Biochemist: The target is an AraC family transcriptional regulator from Cytophagales, possibly just one domain of it, and the binder is a nanobody.

Target sequence: MQSAPKNQPTRLYERYRQLIKAHLTDLVKGDAETMLDIEDFADQLCVHPTHLTNTVKAVTGTSACGVFQLEIGHVAKKLLTDRTRTVQEVAMQLDFEPSQFTKWFKRIYGITPKAFRQGQILKS

Starting design: EVQLVESGGGVVQPGGSLRLSCVASRISFEFYLLAWYRQTPGNQRDWLATIESDDEKFYADSVKGRFTVSRDNAKNTVYLQMNSLRPEDTALYYCRDVFNDYWGQGTLVTVSS

Modelled complex:
């Protein structure tokens, strides 16, 4: 199979995103218990972690960890709209210690998970 | 390298409006968070608003309803529209690329009668 050099970084990035989404789906379903890290994704993609990191930064302008955190954030926001789960249950479903989940969510979005949930209630 | 340049600050009377701009050179807008902060002397920077690449927006309670964040991807620019300005909005305003932890130099907003 002949390589397409100018499209290879985009293909690696797209595969990375697909693996992230598949992993987060498994985590939400309970089919996975532990949040993967960048080395785990690099291993699944059969590339060195440095190559993955450099490729994602070149394609997106955002670190590989940043892309992963953004996807976790999207899943976290969706789970937080489900009133049948506590904030603590959402955190643990995503393999966070609850206080660390709150700090992380606030660092990314500026508001706490509780405030986000309350804002969603008022909008509906 | 990534650079963020804020502009649009100035002096305005209470009740007035300003639009701040943050121009992000050499940044792709596909997958990043940009946020606005402000700082008064002797205090930590206060978060004001965040805009995500999918155009989702978040606001601090202190500015909700008065400030609006928006983006123009063709110009690599994020805006902070500030309405109904109050003297307590006087501060140095910064934009931040959250995931790369870059800050602009800041633009000064003074609200005084």
């Amino acid at each position: 199979m002949q390589s397409a050099p100018k499209n290879q970084p985009t293909r690696l990035y797209e595969r990375y995103r697909q693996l992230i989404k598949a992993h987060l789906t498994d985590l939400v379903k309970g089919d996975a218990e532990t949040m993967l890290d960048i080395e785990d994704f690099a291993d699944q993609l059969c590339v060195h972690p440095t190559h993955l990191t450099n490729t994602v930064k070149a394609v997106t302008g955002t670190s590989a960890c940043g892309v992963f955190q953004l996807e976790i954030g999207h899943v976290a926001k969706k789970l937080l709209t489900d009133r049948t789960r506590t904030v603590q249950e959402v955190a643990m479903q995503l393999d966070f210690e609850p206080s660390q989940f709150t700090k992380w969510f606030k660092r990314i979005y500026g508001i706490t998970p509780k405030a986000f949930r309350q804002g969603q209630i008022l909008k509906s | 390298e990534v650079q963020l340049v804020e502009s649009g600050g100035g002096v305005v009377q209470p009740g007035g409006s300003l639009r701040l701009s943050c121009v992000a050179s050499r940044i792709s807008f596909e997958f990043y968070l940009l946020a606005w902060y402000r700082q008064t002397p002797g205090n930590q920077r206060d978060w004001l608003a965040t805009i995500e690449s999918d155009d989702e927006k978040f606001y601090a309670d202190s500015v909700k309803g008065r400030f609006t964040v928006s983006r123009d991807n063709a110009k690599n620019t994020v805006y902070l529209q500030m309405n109904s300005l109050r003297p307590e909005d006087t501060a140095l305003y910064y934009c931040r690329d959250v995931f790369n932890d870059y800050w602009g130099q800041g633009t000064l907003v003074t609200v005084s009668s």

How does it sit?

Structural biologist: Every structure and binding outcome here is computed, not measured. Numbering is sequential along each chain, not an antibody scheme. The binder's F31 in CDR1 and F99 in CDR3 lie against the target's T60-to-L70 stretch. Its framework W47 and CDR2 F58 cover the target's Y109 and I111, while its E52 and E56 form salt bridges with the target's K77.

Biochemist: True or false: D54E with F58Y, both in CDR2, is predicted to favor binding.

Structural biologist: True, and this becomes the best design so far. Y58 keeps the ring contacts with the target's Y109, I111 and F116 and adds a hydrogen bond to K77. Position 54 loses its faint contact with the target's H74. The binder's T50 also gains a hydrogen bond to the Y109 backbone, and its V98 meets I108. Neither mutation can take sole credit.

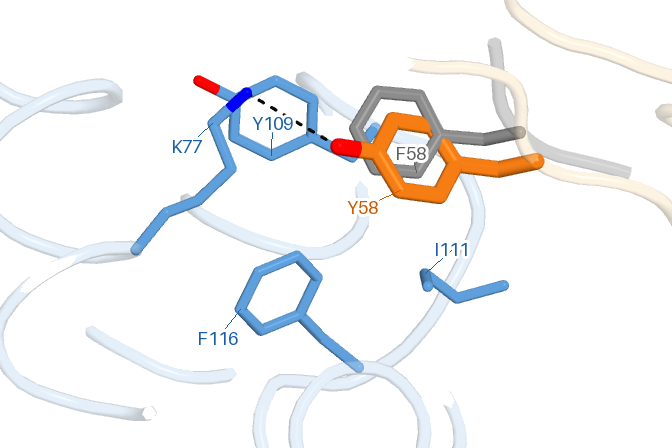
F58Y beside the target's K77, Y109, I111 and F116, with the old side chain gray, the new one orange and target residues blue. Throughout, dashed lines are the polar contacts of just the one model drawn; the text counts only contacts that most of the models share.

Biochemist: Do E56N, Y58V and Y59A together compromise predicted recognition?

Structural biologist: Yes, severely. N56 hydrogen-bonds to the target's H74 and K77, but both salt bridges to K77 disappear. V58 no longer reaches Y109 or K77, and T50 loses its backbone hydrogen bond. Position 59 was only marginally involved. Losing the ring and the charge pairs probably costs most.

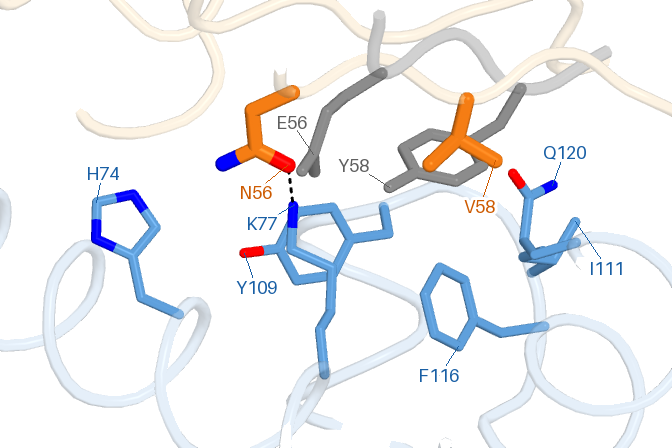
Y58V and E56N near the target's H74, K77, Y109, I111 and F116.

Biochemist: What does V98W, in CDR3, do to predicted affinity?

Structural biologist: It reduces it greatly. Valine touches the target's I108, and tryptophan adds Q69 and R107. Those extra contacts don't explain the loss, though the indole may be too bulky here.

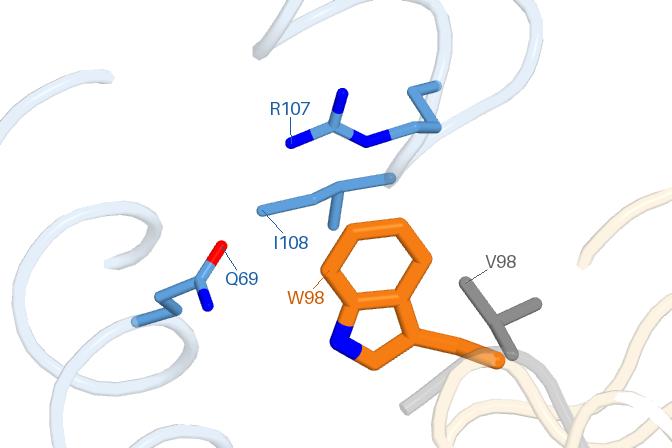
V98W with the target's Q69, R107 and I108.

Biochemist: Is predicted binding lower or higher after V98I?

Structural biologist: Essentially the same. Isoleucine only grazes the target's R107 and I108, so the extra carbon seems to buy nothing. Valine stays.

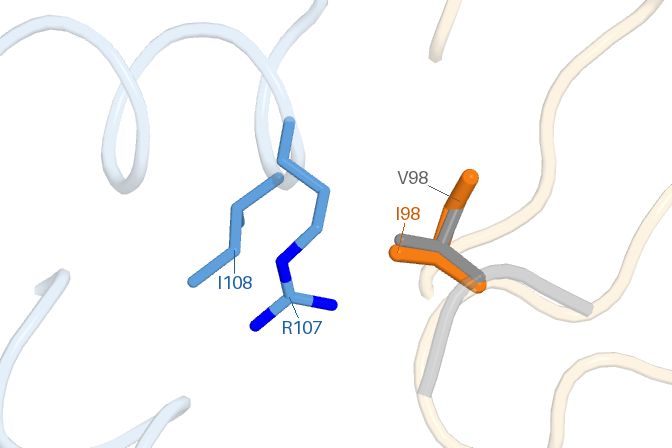
V98I next to the target's R107 and I108.

Biochemist: True or false: combining E30W, Y58V and F99D should favor binding in the model.

Structural biologist: False; it strongly disfavors it, and no reliable pose emerges. The mutations remove E30's salt bridge with the target's R17, the ring at 58, and F99's contacts around L70 and I108. A carboxylate likely suits that nonpolar patch poorly, but the blame can't be divided.

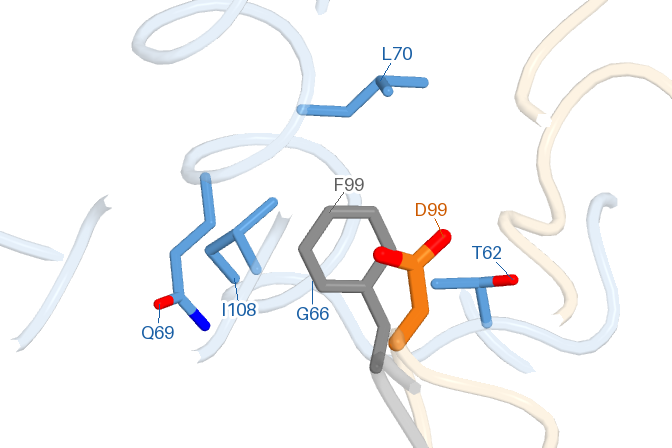
F99D laid onto the earlier pose, with the target's T62, G66, Q69, L70 and I108.

Biochemist: Does F99L alone compromise predicted recognition?

Structural biologist: No, it improves, giving a new best design so far. Leucine keeps the target's T62, G66 and L70 and gives up Q69 and I108. I infer that a smaller hydrophobic side chain fits this helix surface more comfortably.

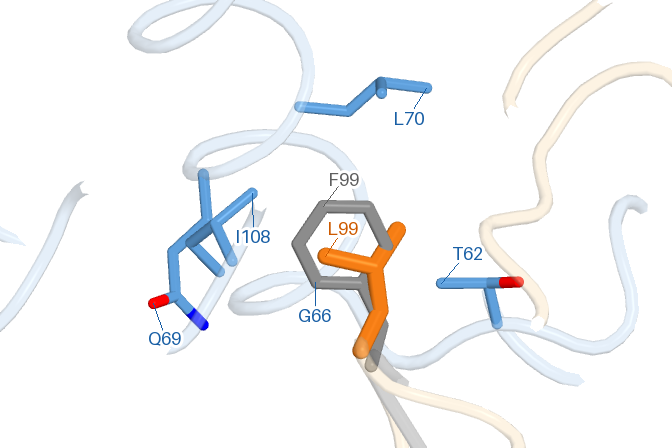
F99L among the target's T62, G66, Q69, L70 and I108.

Biochemist: What do F31I and Y32P in CDR1, plus S53G in CDR2, do to predicted affinity?

Structural biologist: They raise it, and all are carried forward. Position 31 loses its contacts with the target's Y13, T60 and T62. Where Y32 skimmed T62, proline rests against L70. Position 53 makes no lasting contact either way. Proline may also stiffen the loop, but its contribution isn't isolated.

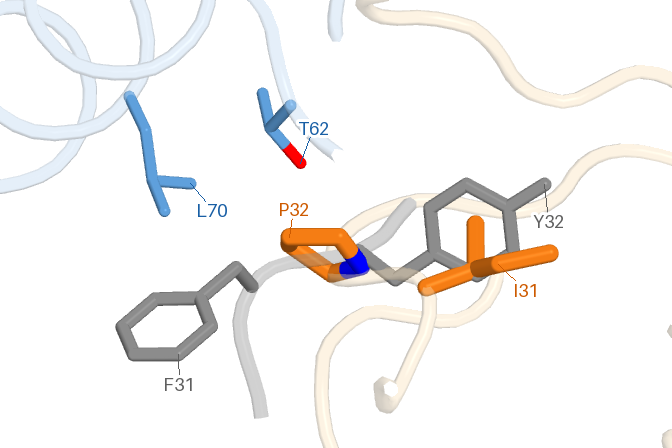
F31I and Y32P near the target's T62 and L70, with the old binder laid onto the new pose.

Biochemist: Is modeled binding lower or higher after T50E with E56L?

Structural biologist: Lower. E50 forms a salt bridge with the target's K77 but gives up threonine's hold on Y109. Position 56 merely trades a light touch on K77 for one on H74. The pose shifts, and the binder's Y58 comes off Y109 and I111, which may outweigh the new charge pair.

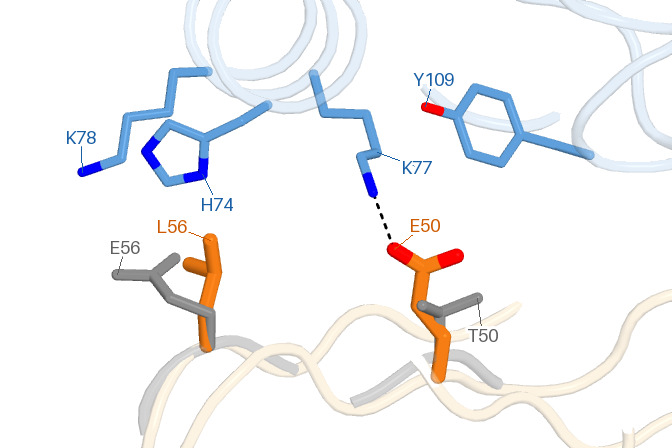
T50E and E56L near the target's H74, K77 and Y109, with the old binder laid onto the new pose.

Biochemist: True or false: P32Y with V98W is expected to favor binding.

Structural biologist: False; it heavily disfavors it, leaving no trustworthy pose. Large rings replace the compact residues that met the target's L70 and I108. V98W was already damaging alone, so this says little about proline.

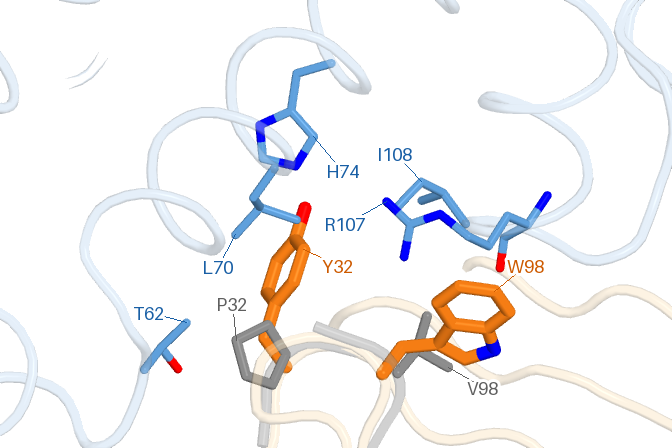
V98W and P32Y laid onto the earlier pose, with the target's L70, R107 and I108.

Biochemist: Does E52L, in CDR2, compromise predicted recognition?

Structural biologist: Yes. Glutamate hydrogen-bonds to the target's H74 and pairs with K77; leucine can do neither and just brushes L70, K77 and Y109. The binder's L33 also moves from L70 and Y109 to I108, which its V98 loses.

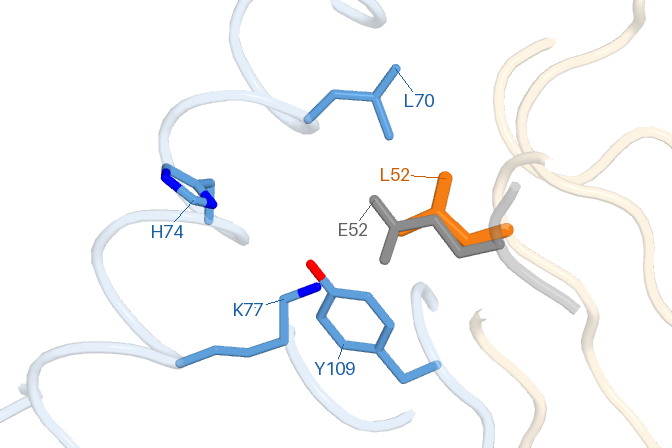
E52L with the target's L70, H74, K77 and Y109.

Biochemist: And what does E52T do to predicted affinity?

Structural biologist: It leaves it about the same, so glutamate stays. Threonine also loses both polar interactions, but it nestles against the target's Y109. The salt bridge therefore looks dispensable, and leucine's problem may be its greasy bulk or the disturbance to its neighbors.

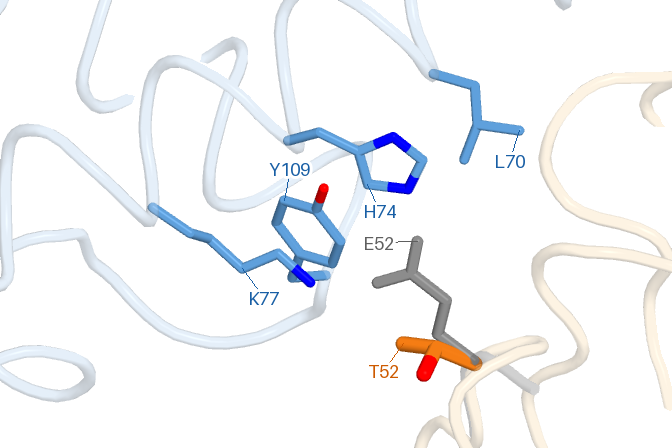
E52T with the target's L70, H74, K77 and Y109.

Biochemist: Is computed binding lower or higher after F29L with Y58R?

Structural biologist: Much lower. In CDR1, F29 spans the target's V59, T60 and G61, whereas leucine reaches only T60. R58 keeps I111 and F116 but loses Y109 and brings a positive charge close to K77. The binder's T50 lets go of Y109 too. Both lost packing and repulsion could contribute.

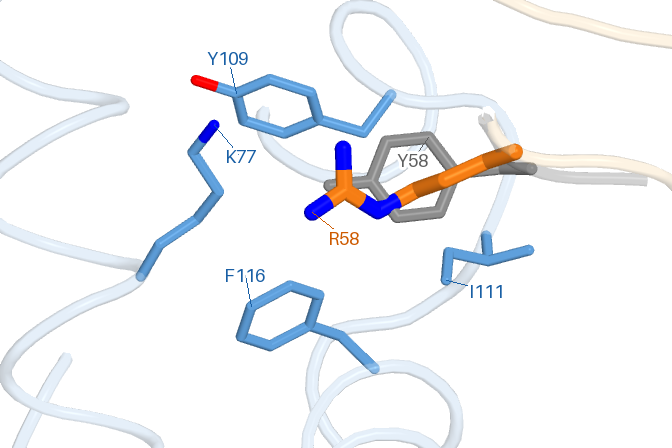
Y58R beside the target's K77, Y109, I111 and F116.

Biochemist: True or false: F29Y is predicted to favor binding.

Structural biologist: False; binding is about unchanged, and F29 stays. Tyrosine keeps the same ring contacts and adds a hydrogen bond to the target's A58 backbone, while the binder's N100 gains one to K57. These may only replace bonds to water.

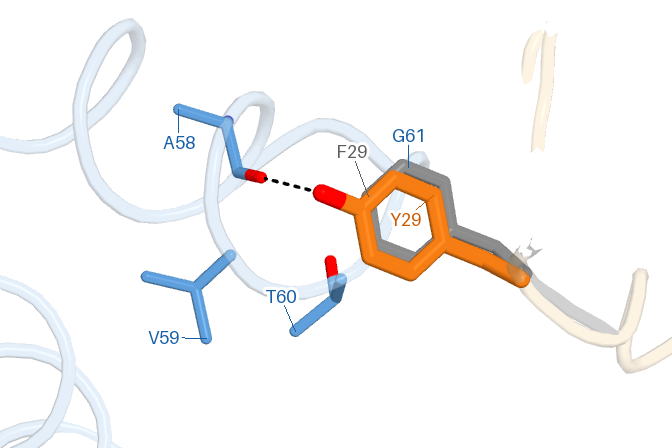
F29Y along the target's A58, V59, T60 and G61.

Biochemist: Do Y59R, R96P and V98L together compromise predicted recognition?

Structural biologist: Yes, badly. Position 59 loses a slight contact with the target's I111. P96 removes a positive charge near the target's R107, and position 98 swaps packing against I108 for a backbone hydrogen bond to R107. The binder's N100 loses its bond to G61, and T50 its packing with Y109. Proline might distort the base of CDR3, but no single cause is established.

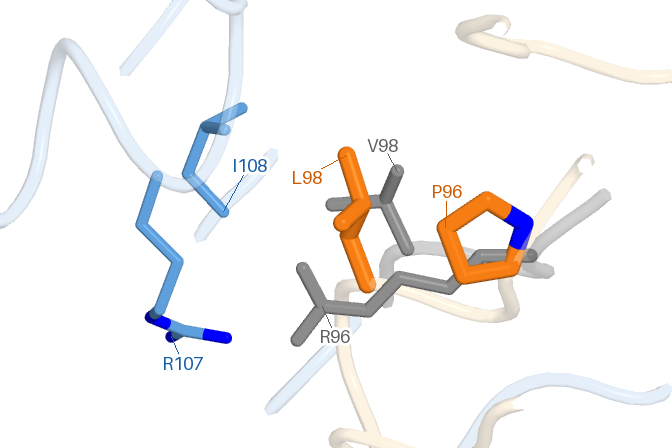
V98L and R96P near the target's R107 and I108.

Biochemist: What does the reversion Y58F do to predicted affinity?

Structural biologist: It leaves it essentially alone, so tyrosine stays. Both rings cover the target's Y109, I111 and F116, and the best design so far already lacks the earlier hydrogen bond from Y58 to K77. The ring seems to matter more than the hydroxyl.

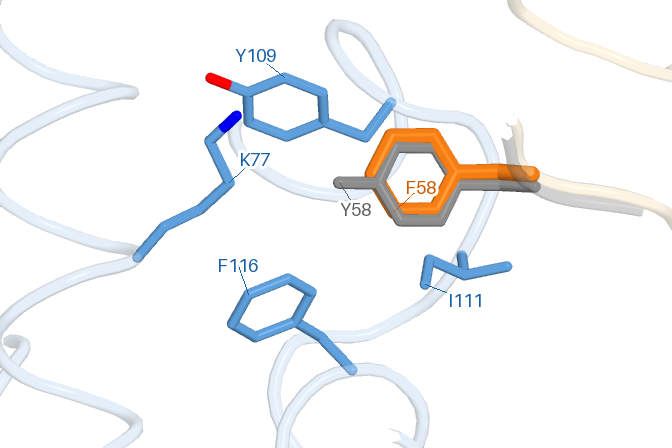
Y58F beside the target's K77, Y109, I111 and F116.

Biochemist: Is predicted binding lower or higher after R96L?

Structural biologist: Neither, and arginine stays. Leucine removes the like-charge pairing with the target's R107 and makes no stable contact, so that repulsion appears to cost little.

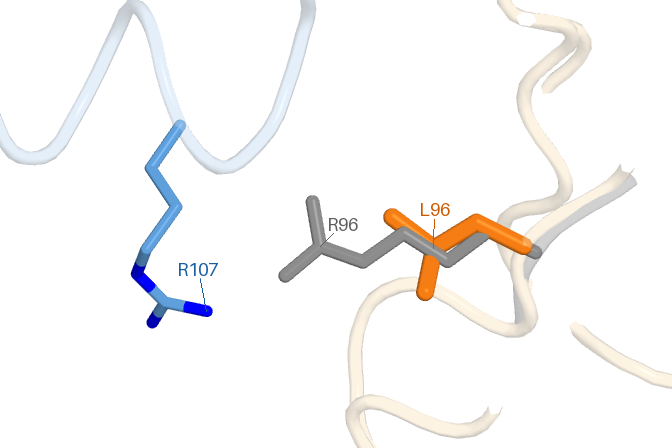
R96L near the target's R107.

Biochemist: Which design comes out best overall?

Structural biologist: The one carrying F31I, Y32P, S53G, D54E, F58Y and F99L. It is predicted to bind far better than the start, with a confidently modeled interface.

Final design: EVQLVESGGGVVQPGGSLRLSCVASRISFEIPLLAWYRQTPGNQRDWLATIEGEDEKYYADSVKGRFTVSRDNAKNTVYLQMNSLRPEDTALYYCRDVLNDYWGQGTLVTVSS

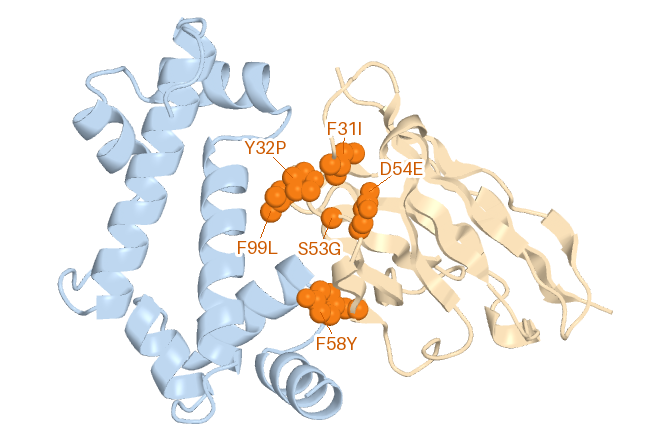
The final complex, with the target pale blue, the binder pale orange and side chains that differ from the start as orange spheres.

Biochemist: So what does this target want from a binder?

Structural biologist: The predictions favor covering two surfaces. Around the target's Y109 and I111, they favor an aromatic ring at binder position 58, supported by W47 and by T50 bonding to the Y109 backbone. From the target's V59 to L70, they favor phenylalanine or tyrosine at 29 and leucine at 99, with P32 and L33 against L70 and N100 bonding to the target's backbone. Position 98, by the target's I108, suits valine or isoleucine, and 52, near H74 and K77, suits glutamate or threonine.

They disfavor tryptophan at 98 and leucine at 52. Losing the ring at 58, placing a charge at 50 or 99, and putting proline at 96 also look risky, though these appear only in combinations. Extra contacts alone don't ensure better predicted binding.